Mutational analysis of a nanobody designed against a mycobacterial oxidoreductase

The target is an oxidoreductase from Mycobacteriaceae, or possibly one domain of it: MLDEFDLARLGELPQIEITTPQSHGSPVQRGPSVRTVLDAAGAADIRSVRIEGSDPAQTLTAAELTDRVVLSFTKRDTVKLAAADLDRDRWVRDVQTVVVNP

The starting nanobody, numbered sequentially along its chain, is: QVQLQESGGGLVQAGGSLRLSCAASGGTISRYTMGWFRQAPGKEREFVAASSGRGLILYYADSVRGRFTISRDNAKNTVYLEMNSLKPEDTAVYYCAAPKRGGGISSRPSDYAFWGQGTQVTVSS

In silico complex, binder last:
């Protein structure tokens, strides 16, 4: 398995579905929540998380990281940061890095 | 099986910078989470930073955030720890580590199976 930590491990975590009417494409986002990813990684004392990808980086506080903020799988084997409670301009496509406590 | 060797430690004045390297052999680090830990005299080994296999997740201990940067060069099979604004409290032996193949990012030393021999960092006031 070539990249089993990043993409494969994300796929092995509990998945949730959310509906996001602000999406330009599919209104359904499916993937692990960011909280699930960080819990599985053993991260503790999370104050904030910076999400980096092809859109401008977004820093979310612990309060903003509800269990419905997801890394949503796309058809191109990428993930994007998405949530119904985040304005679309705070979404991040093609997420490459999640920085805990930047 | 993966073998790890740290280098780049030394004596530095407070406020200074060092870059540690961890060269891996016997395996390709792109398939491994890589972590940095440190141990001061009389203390338990403590987490410093970790990077997932392709760098998706970077995780820093609160004590080093904003000052230390973990990075990797998978083509050179090497992980780095860039340490800036060093304080005397950063004095320790620094270890790089990797879990069993397939293991995830973690701040717990017990989750890591392969360890380097360590490199000493001493920060003088």
């Amino acid at each position: 398995m070539l990249d089993e930590f990043d993409l494969a491990r994300l796929g092995e975590l509990p998945q949730i579905e959310i509906t996001t009417p602000q999406s330009h494409g599919s209104p359904v986002q499916r993937g692990p929540s960011v909280r699930t990813v960080l819990d599985a990684a053993g991260a503790a004392d999370i104050r904030s998380v910076r999400i980096e990808g092809s859109d401008p980086a977004q820093t979310l506080t612990a309060a903003e990281l509800t269990d419905r903020v997801v890394l949503s799988f796309t058809k191109r084997d990428t993930v994007k940061l998405a949530a119904a409670d985040l304005d679309r301009d705070r979404w991040v496509r093609d997420v490459q890095t999640v920085v805990v406590n930047p | 099986q993966v073998q790890l060797q740290e280098s780049g430690g030394g004596l530095v004045q407070a406020g200074g910078s060092l870059r540690l390297s961890c060269a891996a052999s016997g395996g390709t680090i792109s398939r491994y989470t890589m972590g940095w830990f440190r141990q001061a005299p009389g203390k338990e080994r403590e987490f410093v930073a970790a990077s997932s296999g392709r760098g998706l997740i970077l995780y820093y201990a609160d004590s080093v955030r904003g000052r230390f940067t973990i990075s990797r060069d998978n083509a050179k099979n090497t992980v780095y720890l860039e340490m800036n604004s060093l304080k005397p409290e950063d004095t320790a032996v620094y270890y790089c580590a990797a879990p069993k193949r397939g293991g995830g990012i973690s701040s717990r030393p017990s989750d890591y199976a392969f360890w380097g021999q360590g490199t000493q960092v001493t920060v003088s006031s």

Every structure and binding effect described here is a computational prediction, not a measurement.

The starting design serves as the first template, the best design so far, against which a variant is judged. In Y59I/R108S, the nanobody loses a CDR2 tyrosine that lies against target V100 and hydrogen-bonds to the backbone of target A44, and a CDR3 arginine with no lasting target contact. The pair is predicted to weaken binding. I59 still meets V100 but cannot make the hydrogen bond, a plausible cause, although an effect of the noncontacting S108 is not excluded.

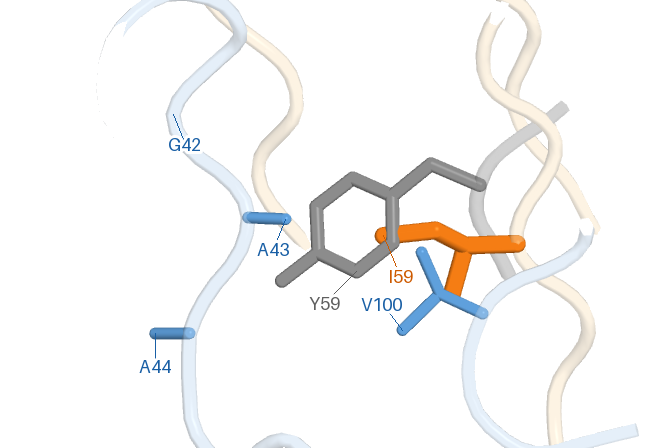
Y59I is shown near target G42, A43, A44 and V100, with the old side chain in gray, the new one in orange and target residues in blue. Each close-up shows one of several predicted models, with close polar atoms joined by dashes; only those that persist from model to model count as bonds in the text.

K100P replaces a CDR3 lysine that does not steadily engage the target. The mutation is predicted to be harmless but offers no gain, so the template stays. Proline also remains off the interface, and the loop appears to tolerate its rigidity.

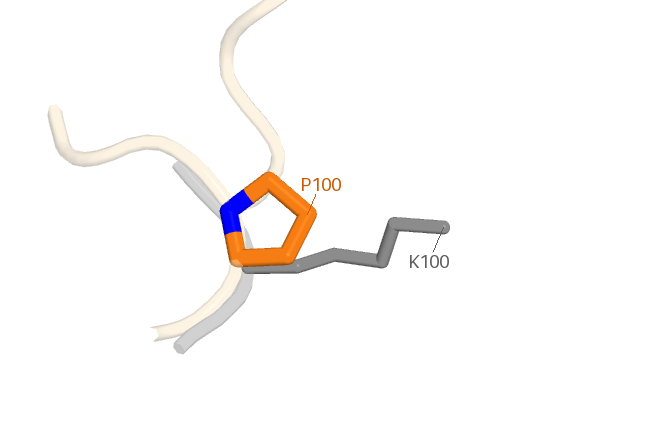
K100P is shown with the old binder superposed on the new pose and no target residue close enough to draw.

L58D/S107N alters a CDR2 leucine that rests on target T97 and V99 and forms backbone hydrogen bonds with target V98 and V100, along with a noncontacting CDR3 serine. The calculation strongly disfavors this variant, and no reliable binding mode emerges. Aspartate probably puts a charge where a nonpolar side chain shelters the paired backbones, though the mutations are not tested apart.

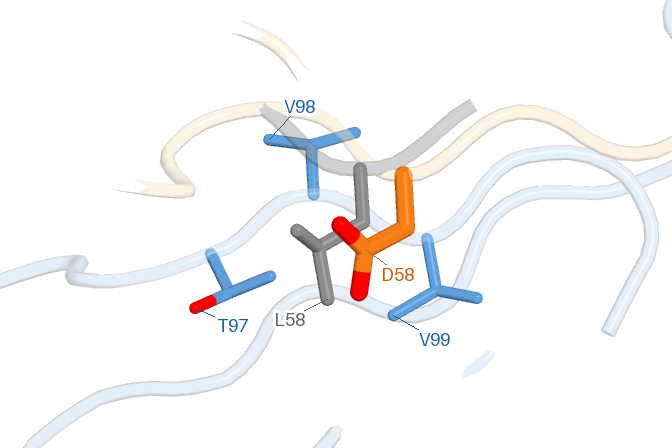
L58D is shown beside target T97, V98 and V99.

L56V shortens a CDR2 leucine whose side chain touches target L10 and whose backbone bonds to that of target V98. The variant ranks level with the template, which is retained. Valine keeps the backbone bond but no longer reaches L10, and the pose shifts so that nanobody Y60 gains hydrogen bonds to target V100 and N101. The gains may offset the loss.

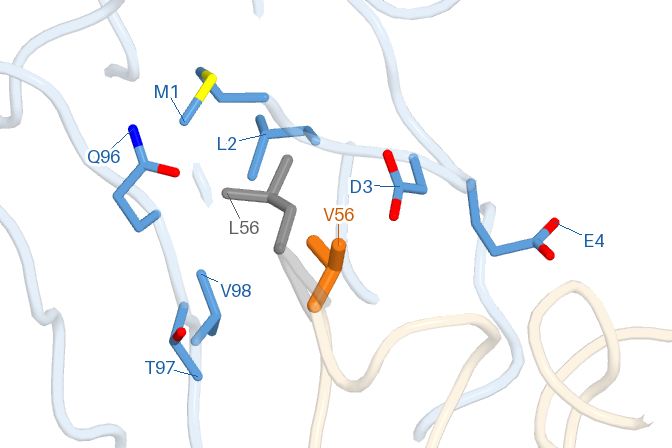
L56V is shown with target M1 to E4 and Q96 to V98.

G55Y/G103P replaces two nanobody glycines: G55 in CDR2 grazes target Q96 and T97, while G103 in CDR3 has no persistent partner. Binding is predicted to diminish. The complex is too uncertain to assign new contacts, but either loop may need the small size or flexibility of glycine.

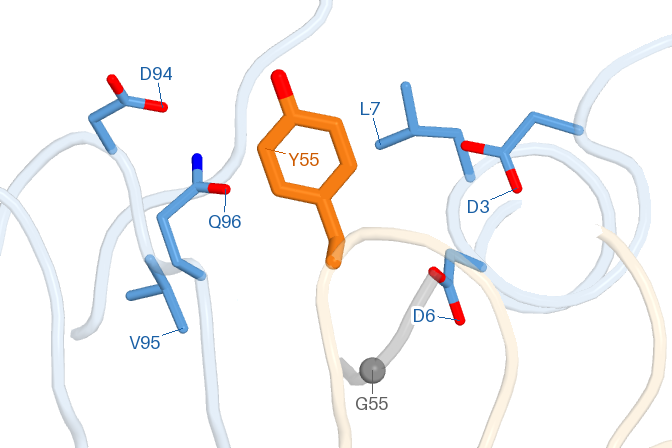
G55Y, superposed on the template's pose, is shown near target D3, D6, L7 and D94 to Q96.

In G103L/I105E, the same CDR3 glycine changes together with nanobody I105, which sits against target A41. This variant ranks lower, and its placement on the target is unreliable. Glutamate would be a poor partner for the methyl group of A41, although both variants that replace G103 fare badly, so that change may contribute.

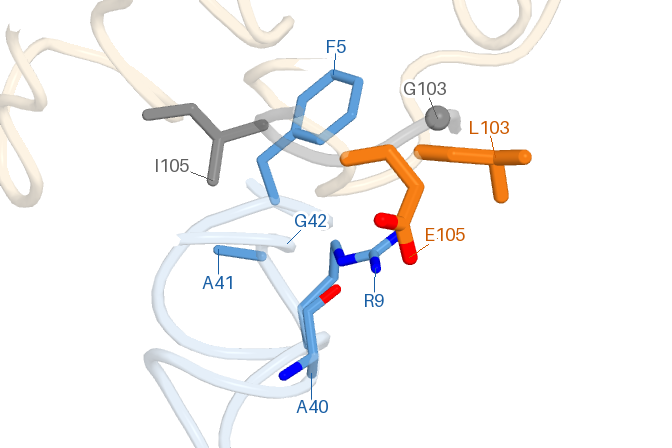
I105E and G103L, superposed on the template's pose, are shown with target F5, R9 and A40 to G42.

L56S/S110E removes the leucine side chain that meets target L10 and changes a CDR3 serine lying off the interface. The pair is predicted to strengthen binding greatly and becomes the template. In a shifted pose, S56 keeps the backbone bond to target V98 and hydrogen-bonds to target E4 and the backbone of F5. The backbones of nanobody G53 and R54 also bond to E4, while L58 leaves target T97. This polar network probably underlies the gain, though E110, which makes no steady contact, could act through its charge.

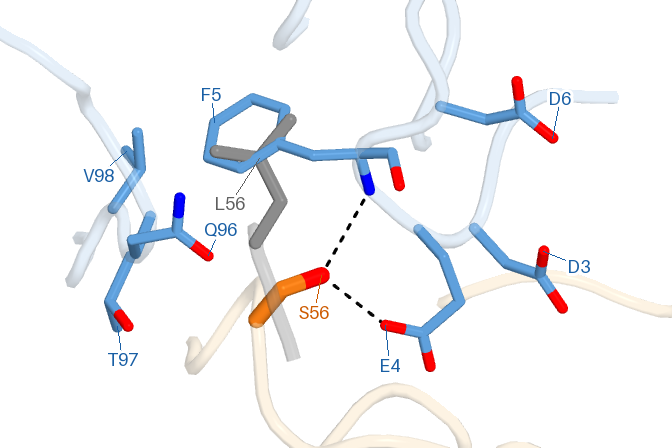
L56S is shown with target D3 to D6 and Q96 to V98.

S56P then replaces the serine that bonds to target E4, F5 and V98. The mutation is predicted to be very harmful, leaving no well-defined complex. Proline has neither a hydroxyl nor a backbone amide hydrogen, so it probably disrupts both the polar network and the pairing with V98.

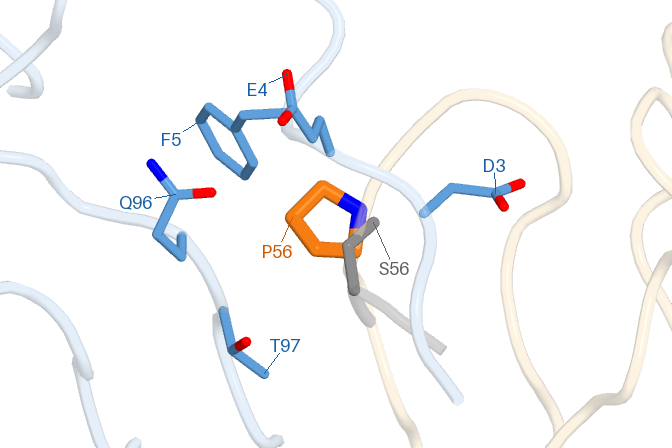
S56P is shown near target D3, E4, F5, Q96 and T97.

S52L/S56L exchanges the same serine for the original leucine and also replaces CDR2 S52, which hydrogen-bonds to target E4 and the backbone of D3. The combination is disfavored by the calculation. The pose moves, bringing L52 against target A41 and L56 against target L2, D6 and L10, while the bonds to E4 disappear. The added packing apparently does not repay the lost hydrogen bonds.

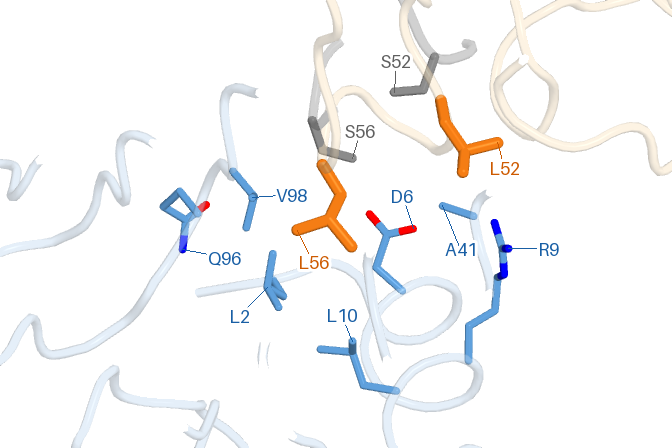
S56L and S52L are shown with target L2, D6, R9, L10, A41, Q96 and V98.

S56W/K100P substitutes tryptophan for the serine bonded to target E4, F5 and V98, and revisits the noncontacting CDR3 lysine. This variant is predicted to boost binding, and both mutations pass into the template. W56 retains the V98 backbone bond and nestles among target M1, L2, D6, L10, V37, L71 and V98. The E4 bonds of nanobody residues 53, 54 and 56 are lost, but R54 gains a backbone bond to target M1. Because P100 remains off the interface and is neutral alone in the earlier template, the likely cause is the large ring filling a mostly hydrophobic pocket.

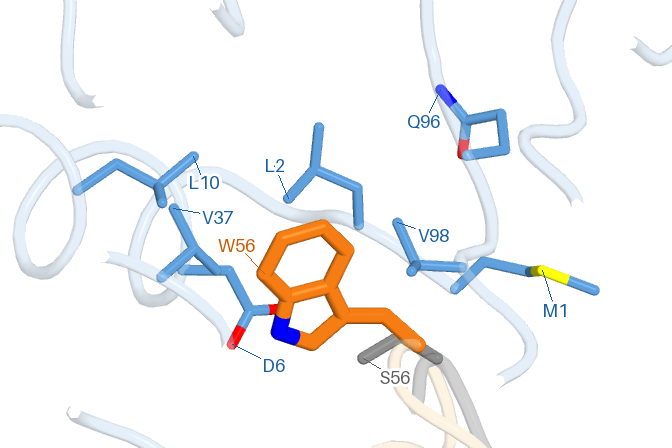
S56W is shown among target M1, L2, D6, L10, V37, Q96 and V98.

I105K changes the CDR3 isoleucine that now holds target A41 through both packing and a backbone hydrogen bond. The variant ranks far lower. Lysine lies against target G42 instead, and nanobody R54 and W56 lose their contacts with target M1. Together with the glutamate variant, this suggests that the surface at A41 suits a nonpolar side chain better than either charge.

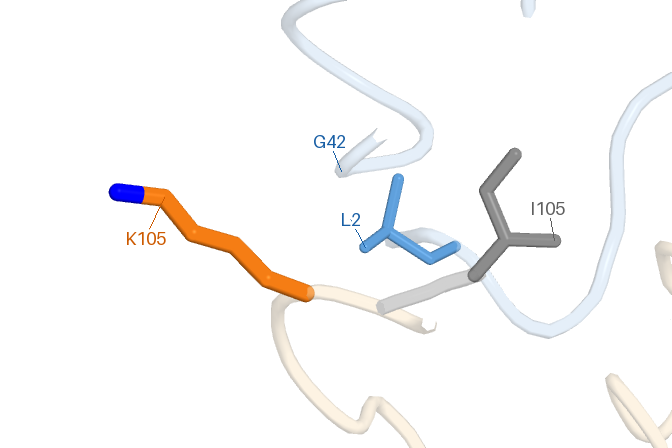
I105K is shown near target L2 and G42, with the old binder superposed on the new pose.

R31H/W56L alters a CDR1 arginine resting on target F5 and the tryptophan in the pocket. A large drop in binding is predicted. H31 preserves the F5 contact, whereas L56 keeps only target L10 and the V98 backbone bond. Nanobody I57 picks up contacts with target L38, A41 and V98, but these seem unable to compensate for an underfilled pocket.

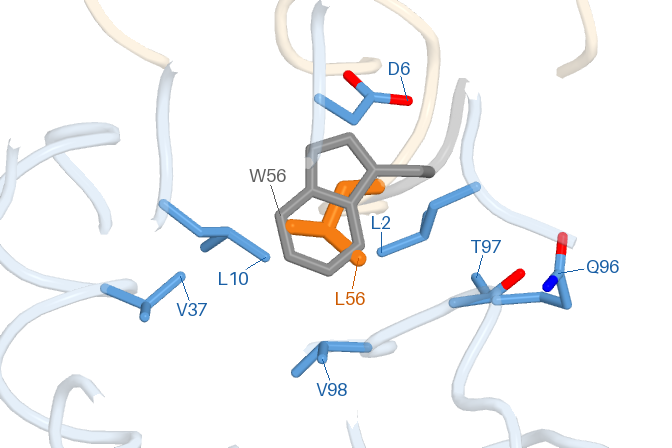
W56L is shown with target L2, D6, L10, V37 and Q96 to V98.

R31A/G104T truncates the arginine on target F5 and enlarges a CDR3 glycine that only brushes target A41. The calculation is indifferent to the pair, and the template is unchanged. A31 loses F5, while T104 settles against A41. Either both contacts matter little or their effects cancel.

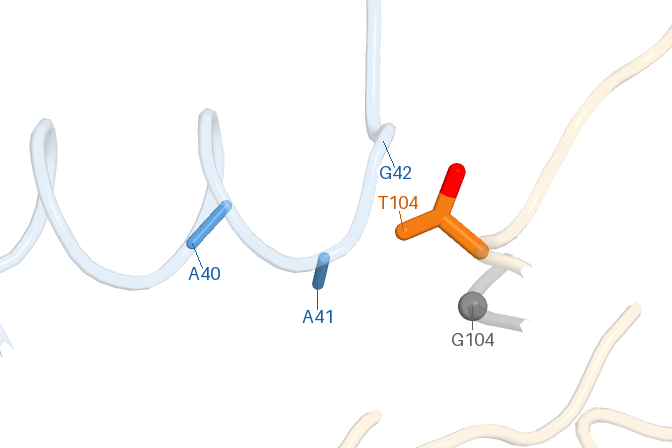
G104T is shown beside target A40, A41 and G42.

R54I replaces the CDR2 arginine that forms a salt bridge with target D3 and a backbone bond with target M1. It is predicted to weaken binding severely. Isoleucine makes neither interaction and merely skims target D6, and farther along the interface nanobody Y60 loses its bonds to target V100 and N101. The positive charge probably anchors the loop to the target's acidic N-terminal segment.

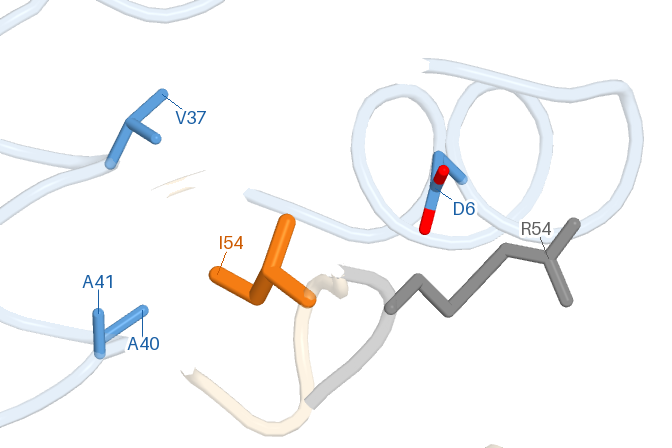
R54I is shown with target D6, V37, A40 and A41, the old binder being superposed on the new pose.

W56I exchanges the tryptophan reaching target L2, L10, V37 and L71 for a branched aliphatic residue. This mutation is strongly disfavored by the calculation, which cannot settle on a pose. As a single change, it supports the inference that hydrophobicity is insufficient here without the reach and flat shape of the ring.

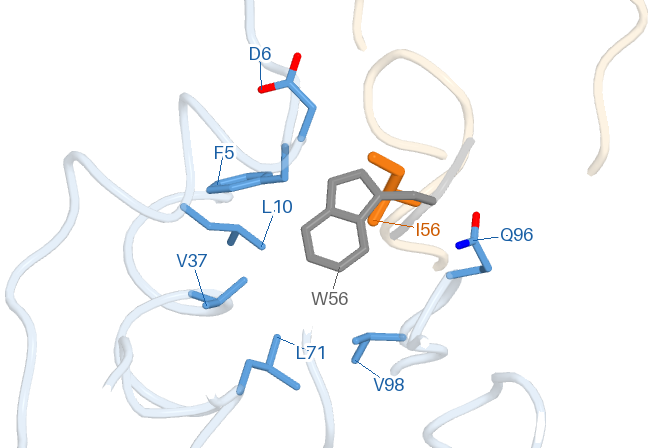
W56I is shown among target F5, D6, L10, V37, L71, Q96 and V98.

W56R/Y59W changes the pocket tryptophan together with the tyrosine that contacts target A43, A44 and V100. The pair is predicted to be harmful. W59 reproduces the tyrosine's contacts, including the hydrogen bond to A44. R56 keeps its backbone bond but trades the pocket for target F5, and nanobody R54 loses its salt bridge. The cost of burying a charge at position 56 is therefore the likelier explanation.

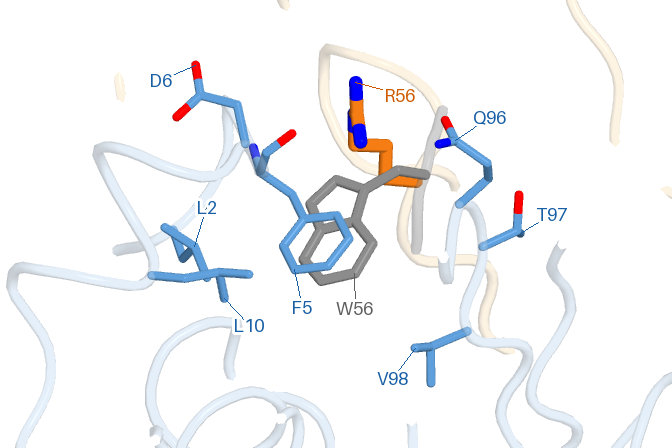
W56R is shown with target L2, F5, D6, L10 and Q96 to V98.

S106N lengthens a CDR3 serine in marginal contact with target G42. The variant ranks higher and becomes the template. Asparagine fits against G42 with no other change in contacts, perhaps because a longer side chain can reach the backbone that glycine leaves exposed.

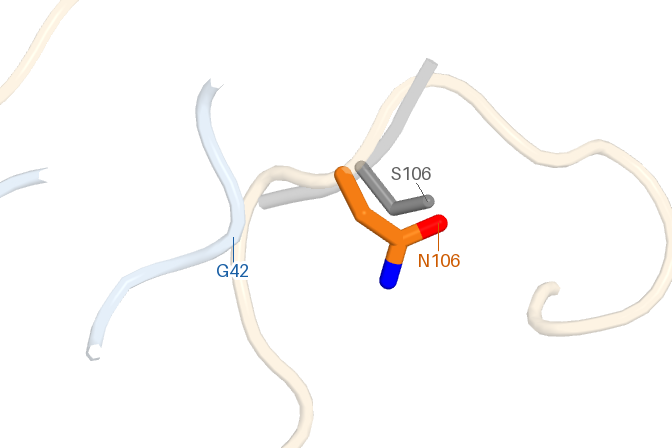
S106N is shown next to target G42.

The best design overall carries L56W/K100P/S106N/S110E, has a confidently modelled interface and ranks far higher than the starting nanobody: QVQLQESGGGLVQAGGSLRLSCAASGGTISRYTMGWFRQAPGKEREFVAASSGRGWILYYADSVRGRFTISRDNAKNTVYLEMNSLKPEDTAVYYCAAPPRGGGINSRPEDYAFWGQGTQVTVSS

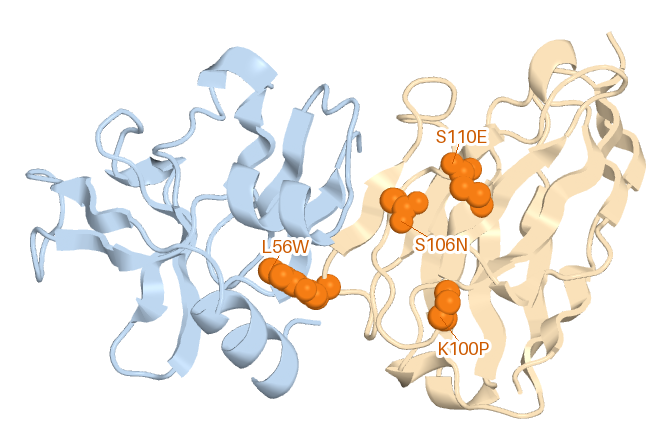
The final complex is shown with the target in pale blue, the nanobody in pale orange and the side chains that differ from the start as orange spheres.

The predictions favor a binder that pairs its backbone with the target strand at V98 and V100, here through positions 56, 58 and 60. Position 56 does best with tryptophan, filling the pocket lined by target L2, L10, V37, L71 and V98; serine offers a polar alternative directed at target E4. Position 54 favors arginine opposite target D3, position 58 a nonpolar residue over target T97 and V99, and position 59 apparently an aromatic residue that can donate a hydrogen bond to target A44. In CDR3, nonpolar I105 and the amide of N106 suit target A41 and G42. Framework D62, R65 and G66 extend the modelled interface to target R47, S48, N101 and P102, but their importance is untested.

The calculation disfavors proline at binder position 56, aliphatic replacements for its tryptophan, isoleucine at 54 and lysine at 105. Less certainly, because the evidence comes from paired mutations, it also argues against arginine at 56, acidic residues at 58 or 105, leucine at 52, isoleucine at 59 and replacement of the glycines at 55 and 103.